The target is a MarR family DNA-binding transcriptional regulator from Anaerotignum.

Target sequence: MDHSFHHCLLLAQTVFQKQVVLEAAEHGLLPGQSKILDYLLSHDGCEQKSLGEAFHLEAATVTGILRRMDEAGLIKKHVKEGNRKSQYVFLTEKGRKMAAETVRPIMKSCEEQALEGITEEEKAILLKGLQKIYENMTKGSKR

Starting minibinder sequence: NIYEELLEGAGGNFEGMVEFLKAIAPAIKKNPEAVQALFDLLDRFDSKEDFEDFYEELKKIDKELADIVKEFYDVIF

Co-folded model of the target and the binder:
């Protein structure tokens, strides 16, 4: 493995996400659907714009993902009274069950596999470092 | 598996890759073997820019398929 920080970060992310996507596919979930289901467990009823911001996705991409999730019965979209253009995204009962009973356990299982042989102290250091990196790379960003 | 054989048979040009993607599209929502073959195709792109060029051409042919493929790419890379 290349010893550079950039290369290590890229490879760790790539192999972890491939595993998550492969496991989710067994349950008929596309990658964008898994991400949104996991997010909505903690942010049910969030504005659709917030999904684009949370995942750095273009509005058209989010719209396409949500349309397919709506067709699969995983979410519902609601427009606020007062005729706003903003849409709010809610888990259906089916979507909540999929998120809580399938997606979240897959994430947990993949995390346990990835962290095998890593102590709790080492994990805490890793999490703190990743948070600092995120803060550094988003400092001054307003978009 | 049969999806990897389809990928090998598609070759490296745009038309071959499109044929492969159309052939596996029904399976990528439920079959990890199809998803693995899709990942192997996506690994062929040398950069995000090369993938984006492919995405823009694919969109002209089948926007729904293009957007699904981009979902897989964006999560991984």
């Amino acid at each position: 493995m290349d010893h550079s920080f950039h290369h290590c970060l890229l490879l760790a992310q790539t192999v972890f996400q491939k595993q998550v996507v492969l496991e989710a596919a067994e349950h008929g979930l596309l990658p964008g659907q898994s991400k949104i289901l996991d997010y909505l467990l903690s942010h049910d009823g969030c504005e659709q714009k917030s999904l684009g911001e949370a995942f750095h996705l273009e509005a058209a991409t989010v719209t396409g993902i949500l349309r397919r999730m709506d067709e699969a019965g995983l979410i519902k979209k609601h427009v606020k009274e007062g005729n706003r253009k903003s849409q709010y995204v809610f888990l259906t009962e089916k979507g909540r069950k999929m998120a809580a009973e399938t997606v979240r356990p897959i994430m947990k299982s993949c995390e346990e596999q990835a962290l095998e042989g890593i102590t709790e102290e080492e994990k805490a250091i890793l999490l703190k470092g990743l948070q600092k990196i995120y803060e550094n790379m988003t400092k001054g960003s307003k978009r | 598996n049969i999806y990897e054989e389809l990928l090998e048979g598609a070759g490296g040009n745009f038309e071959g890759m499109v044929e492969f993607l159309k052939a596996i599209a029904p399976a990528i929502k439920k079959n990890p073997e199809a998803v693995q073959a899709l990942f192997d195709l996506l690994d062929r792109f040398d950069s995000k820019e090369d993938f984006e060029d492919f995405y823009e051409e694919l969109k002209k042919i089948d926007k729904e398929l293009a957007d699904i493929v981009k979902e897989f790419y964006d999560v991984i890379f």

All structures and binding changes here are computed predictions, not experimental observations.

How does the I76Y variant compare in affinity with the running best, for now the starting design? The binder's I76, in helix 5, rests against target T14, Q17 and K18, and its backbone hydrogen-bonds to T14.

Result: It is predicted to fall far short. No reliable bound arrangement emerges, so the new contacts are unknown, but tyrosine's ring may be too bulky for this spot.

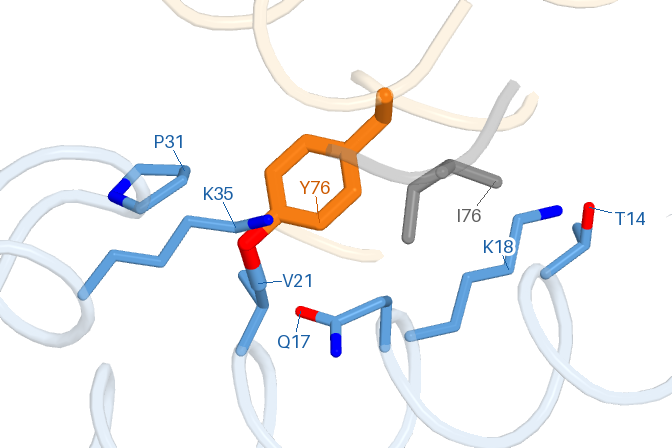
I76Y, with the old side chain in gray, the new one in orange, and target residues including T14, Q17 and K18 in blue. Here and below, any dashes link polar atoms that lie close in one sampled model; some don't hold up in repeat predictions, and the text doesn't count them.

Does E71L make the binder hold more tightly or more loosely? Its E71, in helix 5, forms a salt bridge with target R68, hydrogen-bonds to the backbone of G32 and touches I65.

Result: Neither; predicted binding is about the same. Leucine gives up the polar bonds and settles against target P31 and I65, so nonpolar contact plausibly makes up for the loss.

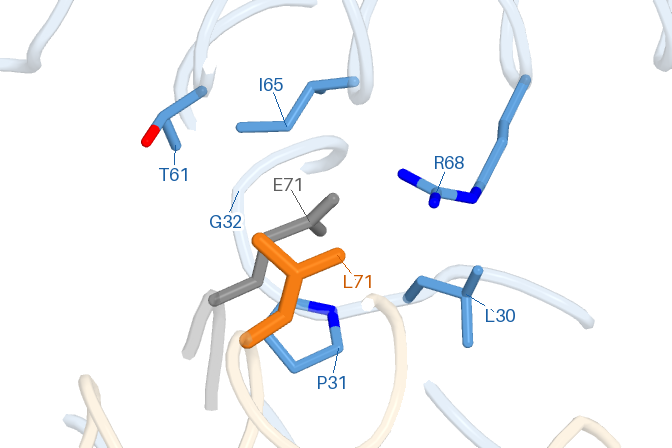
E71L among target P31, G32, I65 and R68.

Does F72Q sacrifice binding strength? The binder's F72, also in helix 5, lies on a hydrophobic patch formed by target V21, L30 and P31.

Result: Yes, predicted strength drops. Glutamine reaches only P31 of that patch, and its polar amide is probably a poor match for such a greasy surface.

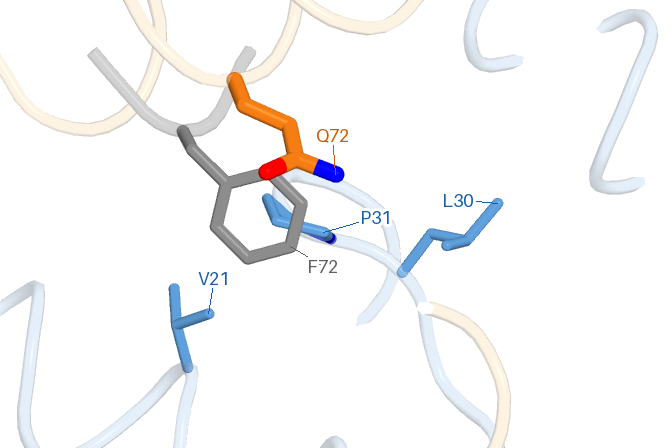
F72Q beside target V21, L30 and P31.

Is F77D a help, a hindrance or neither? F77, in a loop at the binder's very end, only grazes target T14.

Result: Neither, really, going by the prediction. Aspartate makes similarly faint contact, with target L10. A residue this loosely engaged can apparently change its chemistry with little consequence.

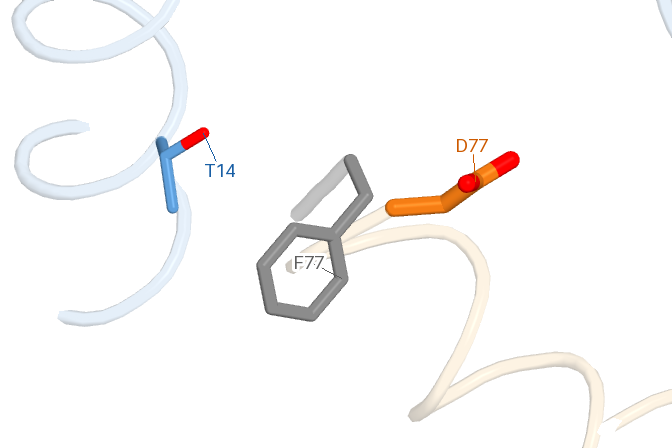
F77D near target T14.

True or false: F72M would outperform the running best. This swap replaces the binder ring that covers target V21, L30 and P31.

Result: False, the two are predicted to tie. Methionine keeps only target P31, just as glutamine did, so contacts alone don't explain the difference between them. Staying hydrophobic may matter more than touching the whole patch.

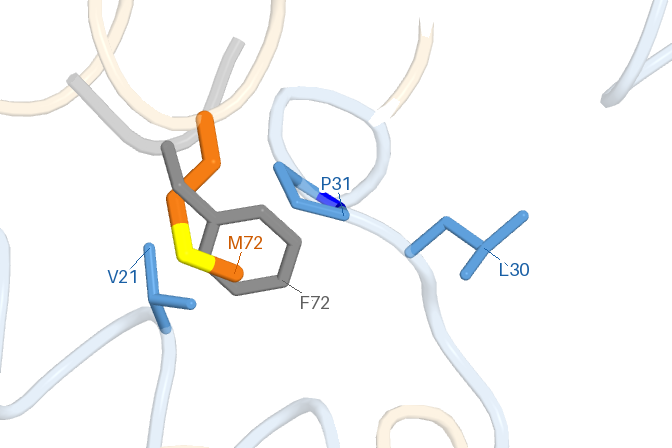
F72M with target V21, L30 and P31.

Would P32K compromise the binder's hold? Its P32, in helix 3, leans on target E26.

Result: Unlikely; the modelled hold stays about the same. Lysine lies along target L22 and E26 and forms salt bridges with E23 and E26. The charges match, but exposed salt bridges compete with water, which may be why they bring no clear gain.

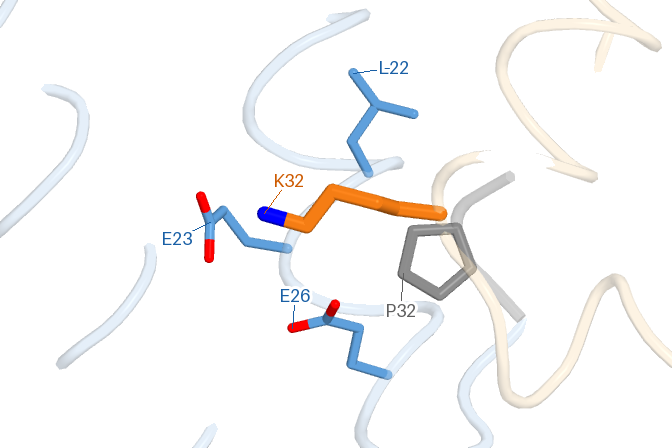
P32K facing target L22, E23 and E26.

How does D43W measure up to the running best? The binder's D43, in helix 3, makes a salt bridge with target K18.

Result: Its predicted affinity falls far short. Tryptophan touches target T14 instead, and K18 loses both the salt bridge and its contact with binder I76. The missing charge, the added bulk or both could be responsible.

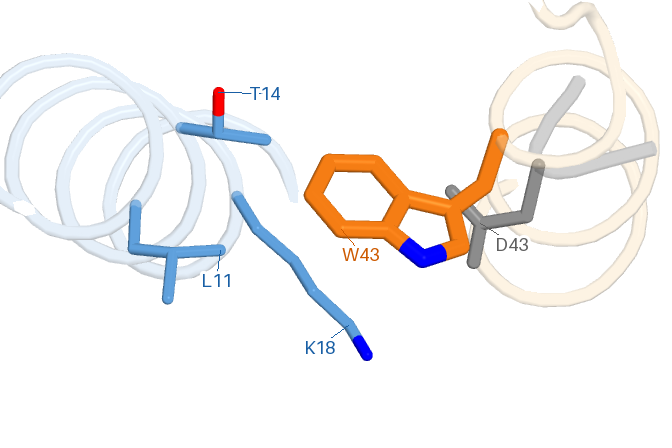
D43W alongside target L11, T14 and K18.

Does the E71Y variant bind more tightly or more loosely? It replaces the binder glutamate that engages target R68, I65 and the backbone of G32.

Result: Far more loosely, in the prediction. Tyrosine touches target L30, P31, I65 and R68 and hydrogen-bonds to the P31 backbone. Meanwhile, binder I68 loses target R68 and binder F72 loses target V21, suggesting that the ring finds room at its neighbors' expense.

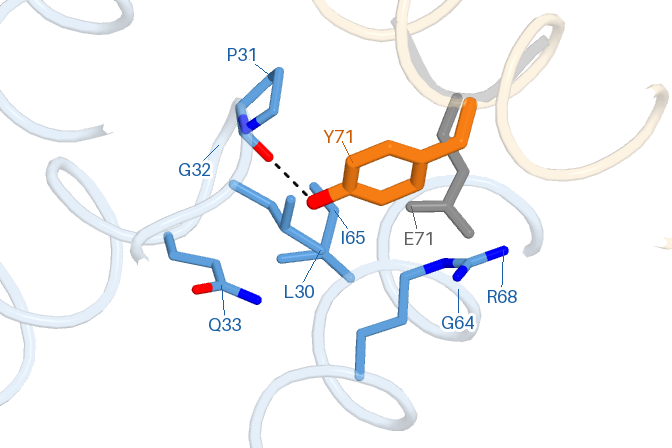
E71Y near target L30, P31, I65 and R68, with the old binder laid onto the new pose.

Does I76Q cost any binding strength? The binder's isoleucine here sits against target T14, Q17 and K18.

Result: Yes, computed binding weakens. Glutamine keeps the backbone hydrogen bond to target T14 and still touches T14 and K18, but loses Q17. Although these target residues are polar, their carbon-rich portions probably suit a compact hydrophobic partner better.

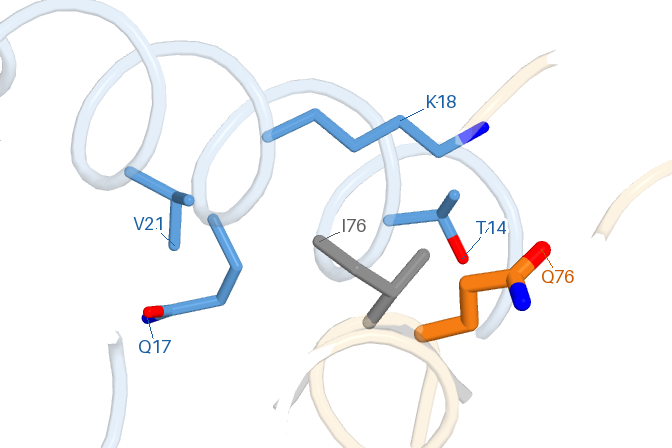
I76Q amid target T14, Q17, K18 and V21.

What is the verdict on F72W: help, hindrance or neither? The binder's F72 spans target V21, L30 and P31.

Result: A predicted hindrance. Tryptophan retains target V21 and P31 but misses L30, while binder F39 loses target L22 and binder I76 loses target Q17. The larger ring seems to disturb the fit of both contacting helices, so hydrophobicity alone may not be enough.

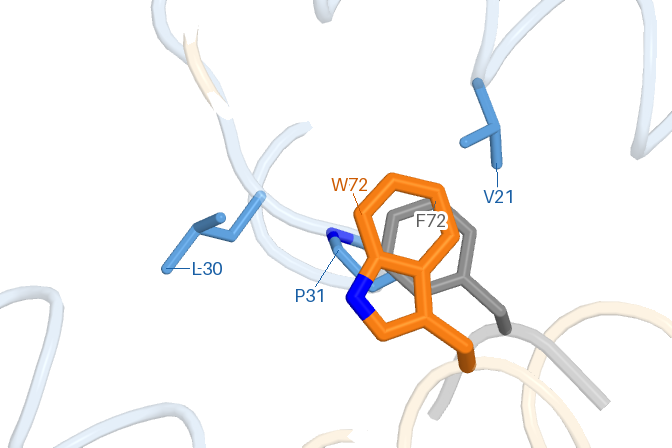
F72W against target V21, L30 and P31.

True or false: K30R would beat the running best. The binder's K30 sits in a loop and just brushes target A25 and E26.

Result: False, a tie is expected. Arginine skims the same residues and target G28. It keeps the charge and adds no firm contact, which probably explains why little changes.

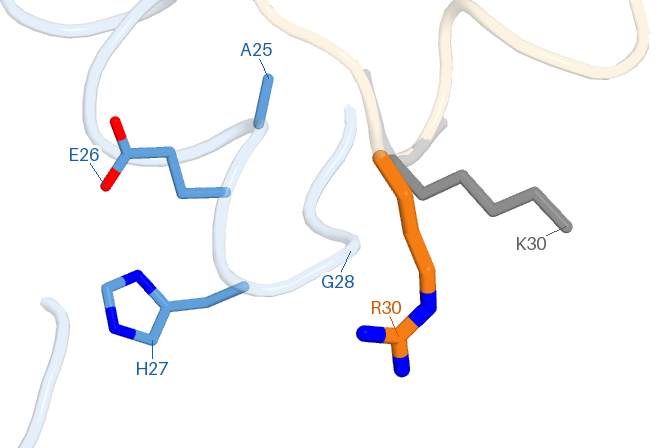
K30R near target A25, E26, H27 and G28.

Would E71R weaken the hold on the target? The binder's E71 pairs with target R68 and also contacts G32 and I65.

Result: Yes, the predicted hold is badly compromised. The variant has no dependable docked position from which to read contacts. A likely cause is that a long, positive side chain now faces the target's positive R68.

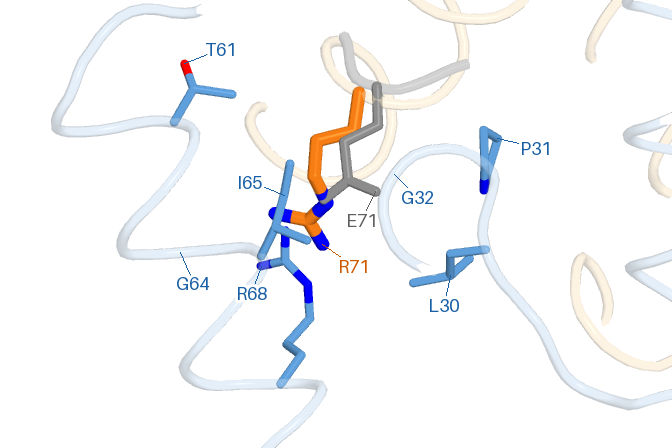
E71R laid onto the earlier design's pose, near target G32, I65 and R68.

How does E71K compare with the running best? Lysine takes the place of the same binder glutamate, the partner of target G32, I65 and R68.

Result: It falls far short in predicted affinity, again without a trustworthy bound structure. Since neutral leucine is tolerated, removing the negative charge seems much less costly than reversing it.

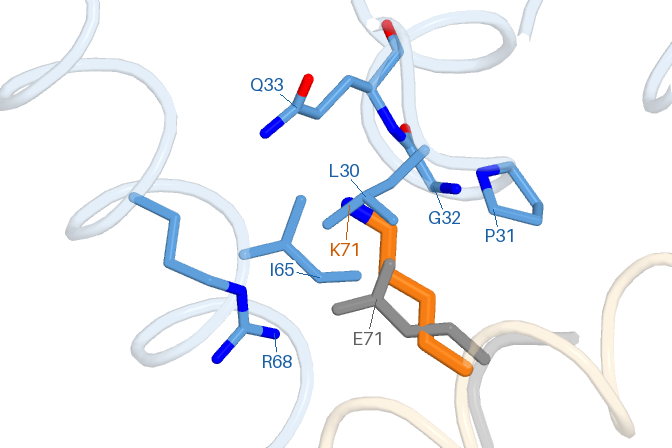
E71K laid onto the earlier design's pose, beside target G32, I65 and R68.

Is binding tighter or looser with E71F? This puts phenylalanine where the binder's glutamate meets target G32, I65 and R68.

Result: Much looser, as modelled, and the binder cannot be placed with confidence. Taken with tyrosine and leucine, this suggests that the site accepts a modest hydrophobic side chain but struggles to fit a rigid aromatic ring.

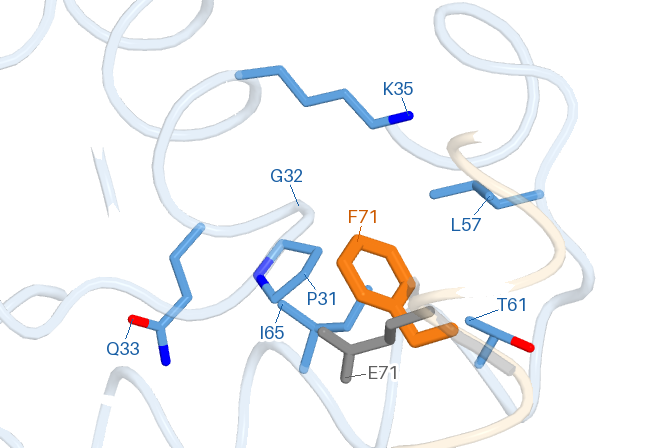
E71F among target P31, G32, T61 and I65.

Does F39W give up binding strength? The binder's F39, in helix 3, nestles against target K18, V21 and L22.

Result: No, predicted strength is preserved. Tryptophan shifts to target Q17, K18 and V21, and binder V35 gains target A25, while binder D43 loses its salt bridge to target K18. Gains and losses appear to cancel, which hints that D43W suffers from more than losing that bridge.

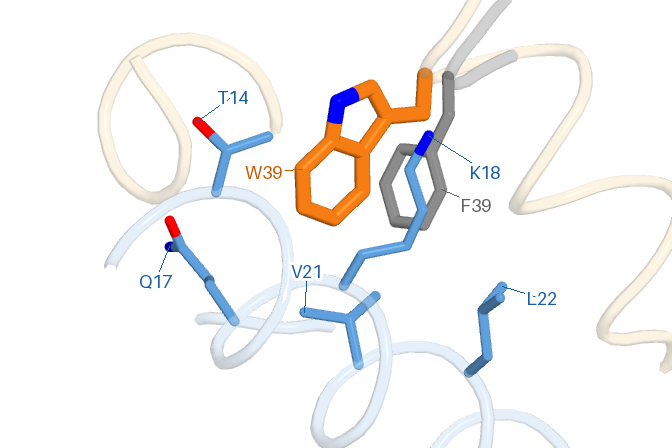
F39W with target Q17, K18, V21 and L22.

Does P32R help, hinder or do neither? The binder's proline in helix 3 touches only target E26.

Result: It helps predicted binding, and this variant becomes the running best. Arginine lies against target L22 and E26 and forms salt bridges with E23 and E26. Farther away, binder I76 gains target V21 and binder F77 settles onto target T14. Lysine has the same local partners without the benefit, so those contacts don't explain it. Arginine's broad guanidinium group may engage the glutamates better.

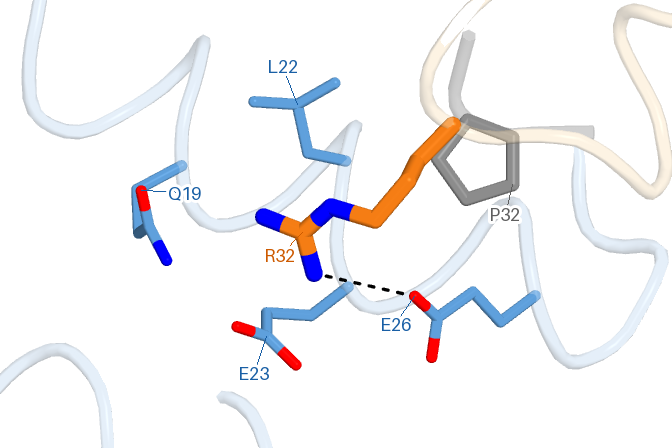
P32R beside target Q19, L22, E23 and E26.

True or false: adding I68F would outperform the running best, which now carries P32R. In that design, binder I68 in helix 5 only lightly touches target L30 and R68.

Result: False, it is predicted to underperform. Phenylalanine makes fuller contact with both, but binder E71 loses its contacts with target P31 and G32, including the hydrogen bond. The ring may nudge this neighbor out of place.

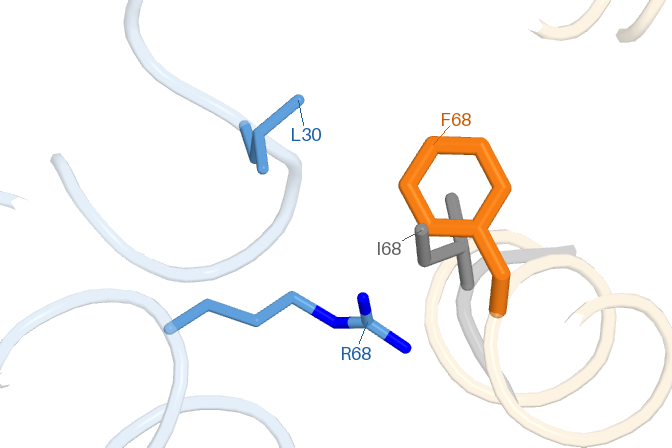
I68F with target L30 and R68.

Would K70L loosen the binder's grip? Its K70, in helix 5, makes glancing contact with target E58 and T61.

Result: Yes, the computed grip weakens. Leucine finds no lasting partner, and binder E71 and V75 lose packing against target G32 and K35, respectively. Lysine may offer a useful attraction to target E58, since charges can act without close contact.

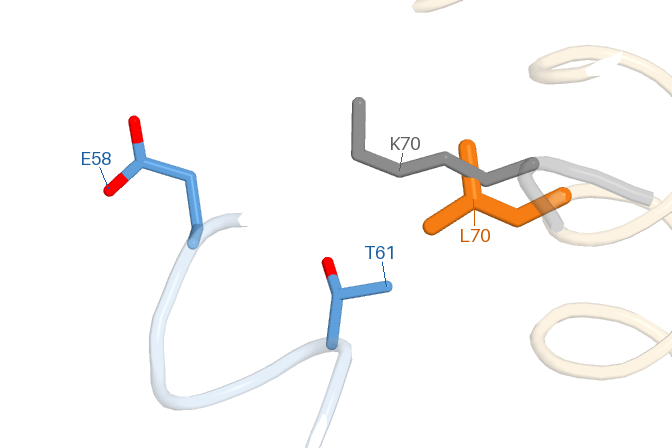
K70L near target E58 and T61.

How does F39M fare against the running best? With P32R in place, the binder's F39 still rests on target K18, V21 and L22.

Result: It comes out ahead in predicted affinity, and the swap is kept. Methionine holds the same partners, while binder V35 gains target A25 and binder I76 loses target Q17. The contacts change too little to give a clear reason, though a flexible side chain may let helix 3 sit more comfortably.

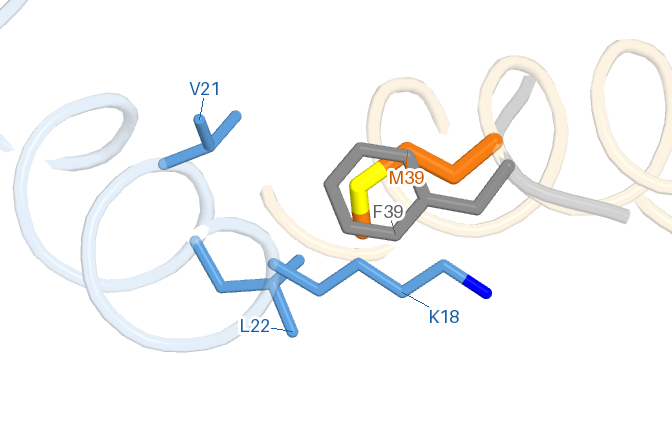
F39M against target K18, V21 and L22.

The best design overall is P32R/F39M, which has a confidently modelled interface and is predicted to bind far better than the starting design.

Final sequence: NIYEELLEGAGGNFEGMVEFLKAIAPAIKKNREAVQALMDLLDRFDSKEDFEDFYEELKKIDKELADIVKEFYDVIF

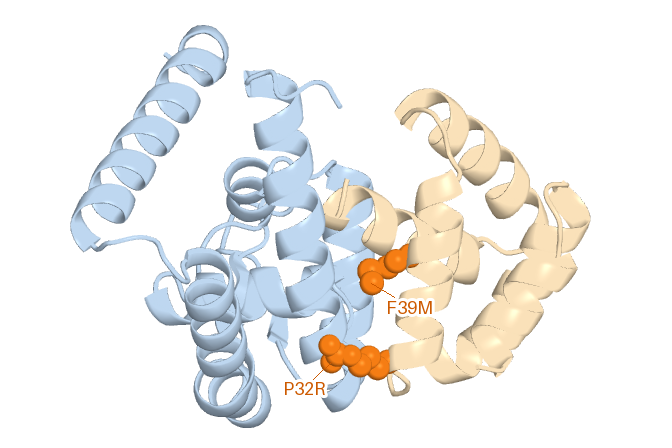
The final complex, with the target in pale blue, the binder in pale orange and the P32R/F39M side chains as orange spheres.

So what does this target want? The predictions favor a closely fitted hydrophobic center, supplied by binder helices 3 and 5. Position 39 covers target K18, V21 and L22 and does best with methionine among the residues tried. Position 72 suits phenylalanine or methionine at the patch formed by target V21, L30 and P31, and position 76 favors isoleucine beside target K18 and V21. Binder K29, V35 and V75 also make contact, though no swap tests them.

Around that center, the predictions favor complementary charges: arginine at binder position 32 for target E23 and E26, aspartate at 43 for target K18, and lysine at 70, which forms a salt bridge with target E58 in the final design. Binder E71 pairs with target R68, although leucine does about as well there. Binder E64, also untested, bridges to target R67 and R68, while positions 30 and 77 tolerate the swaps tried in the starting design.

The changes to avoid in the binder, by these predictions, are a positive charge or aromatic ring at 71, glutamine at 72 or 76, leucine at 70, and bulkier rings at 43, 68, 72 or 76. A larger side chain can gain contacts of its own and still leave the design worse off, so its effect on its neighbors deserves equal attention.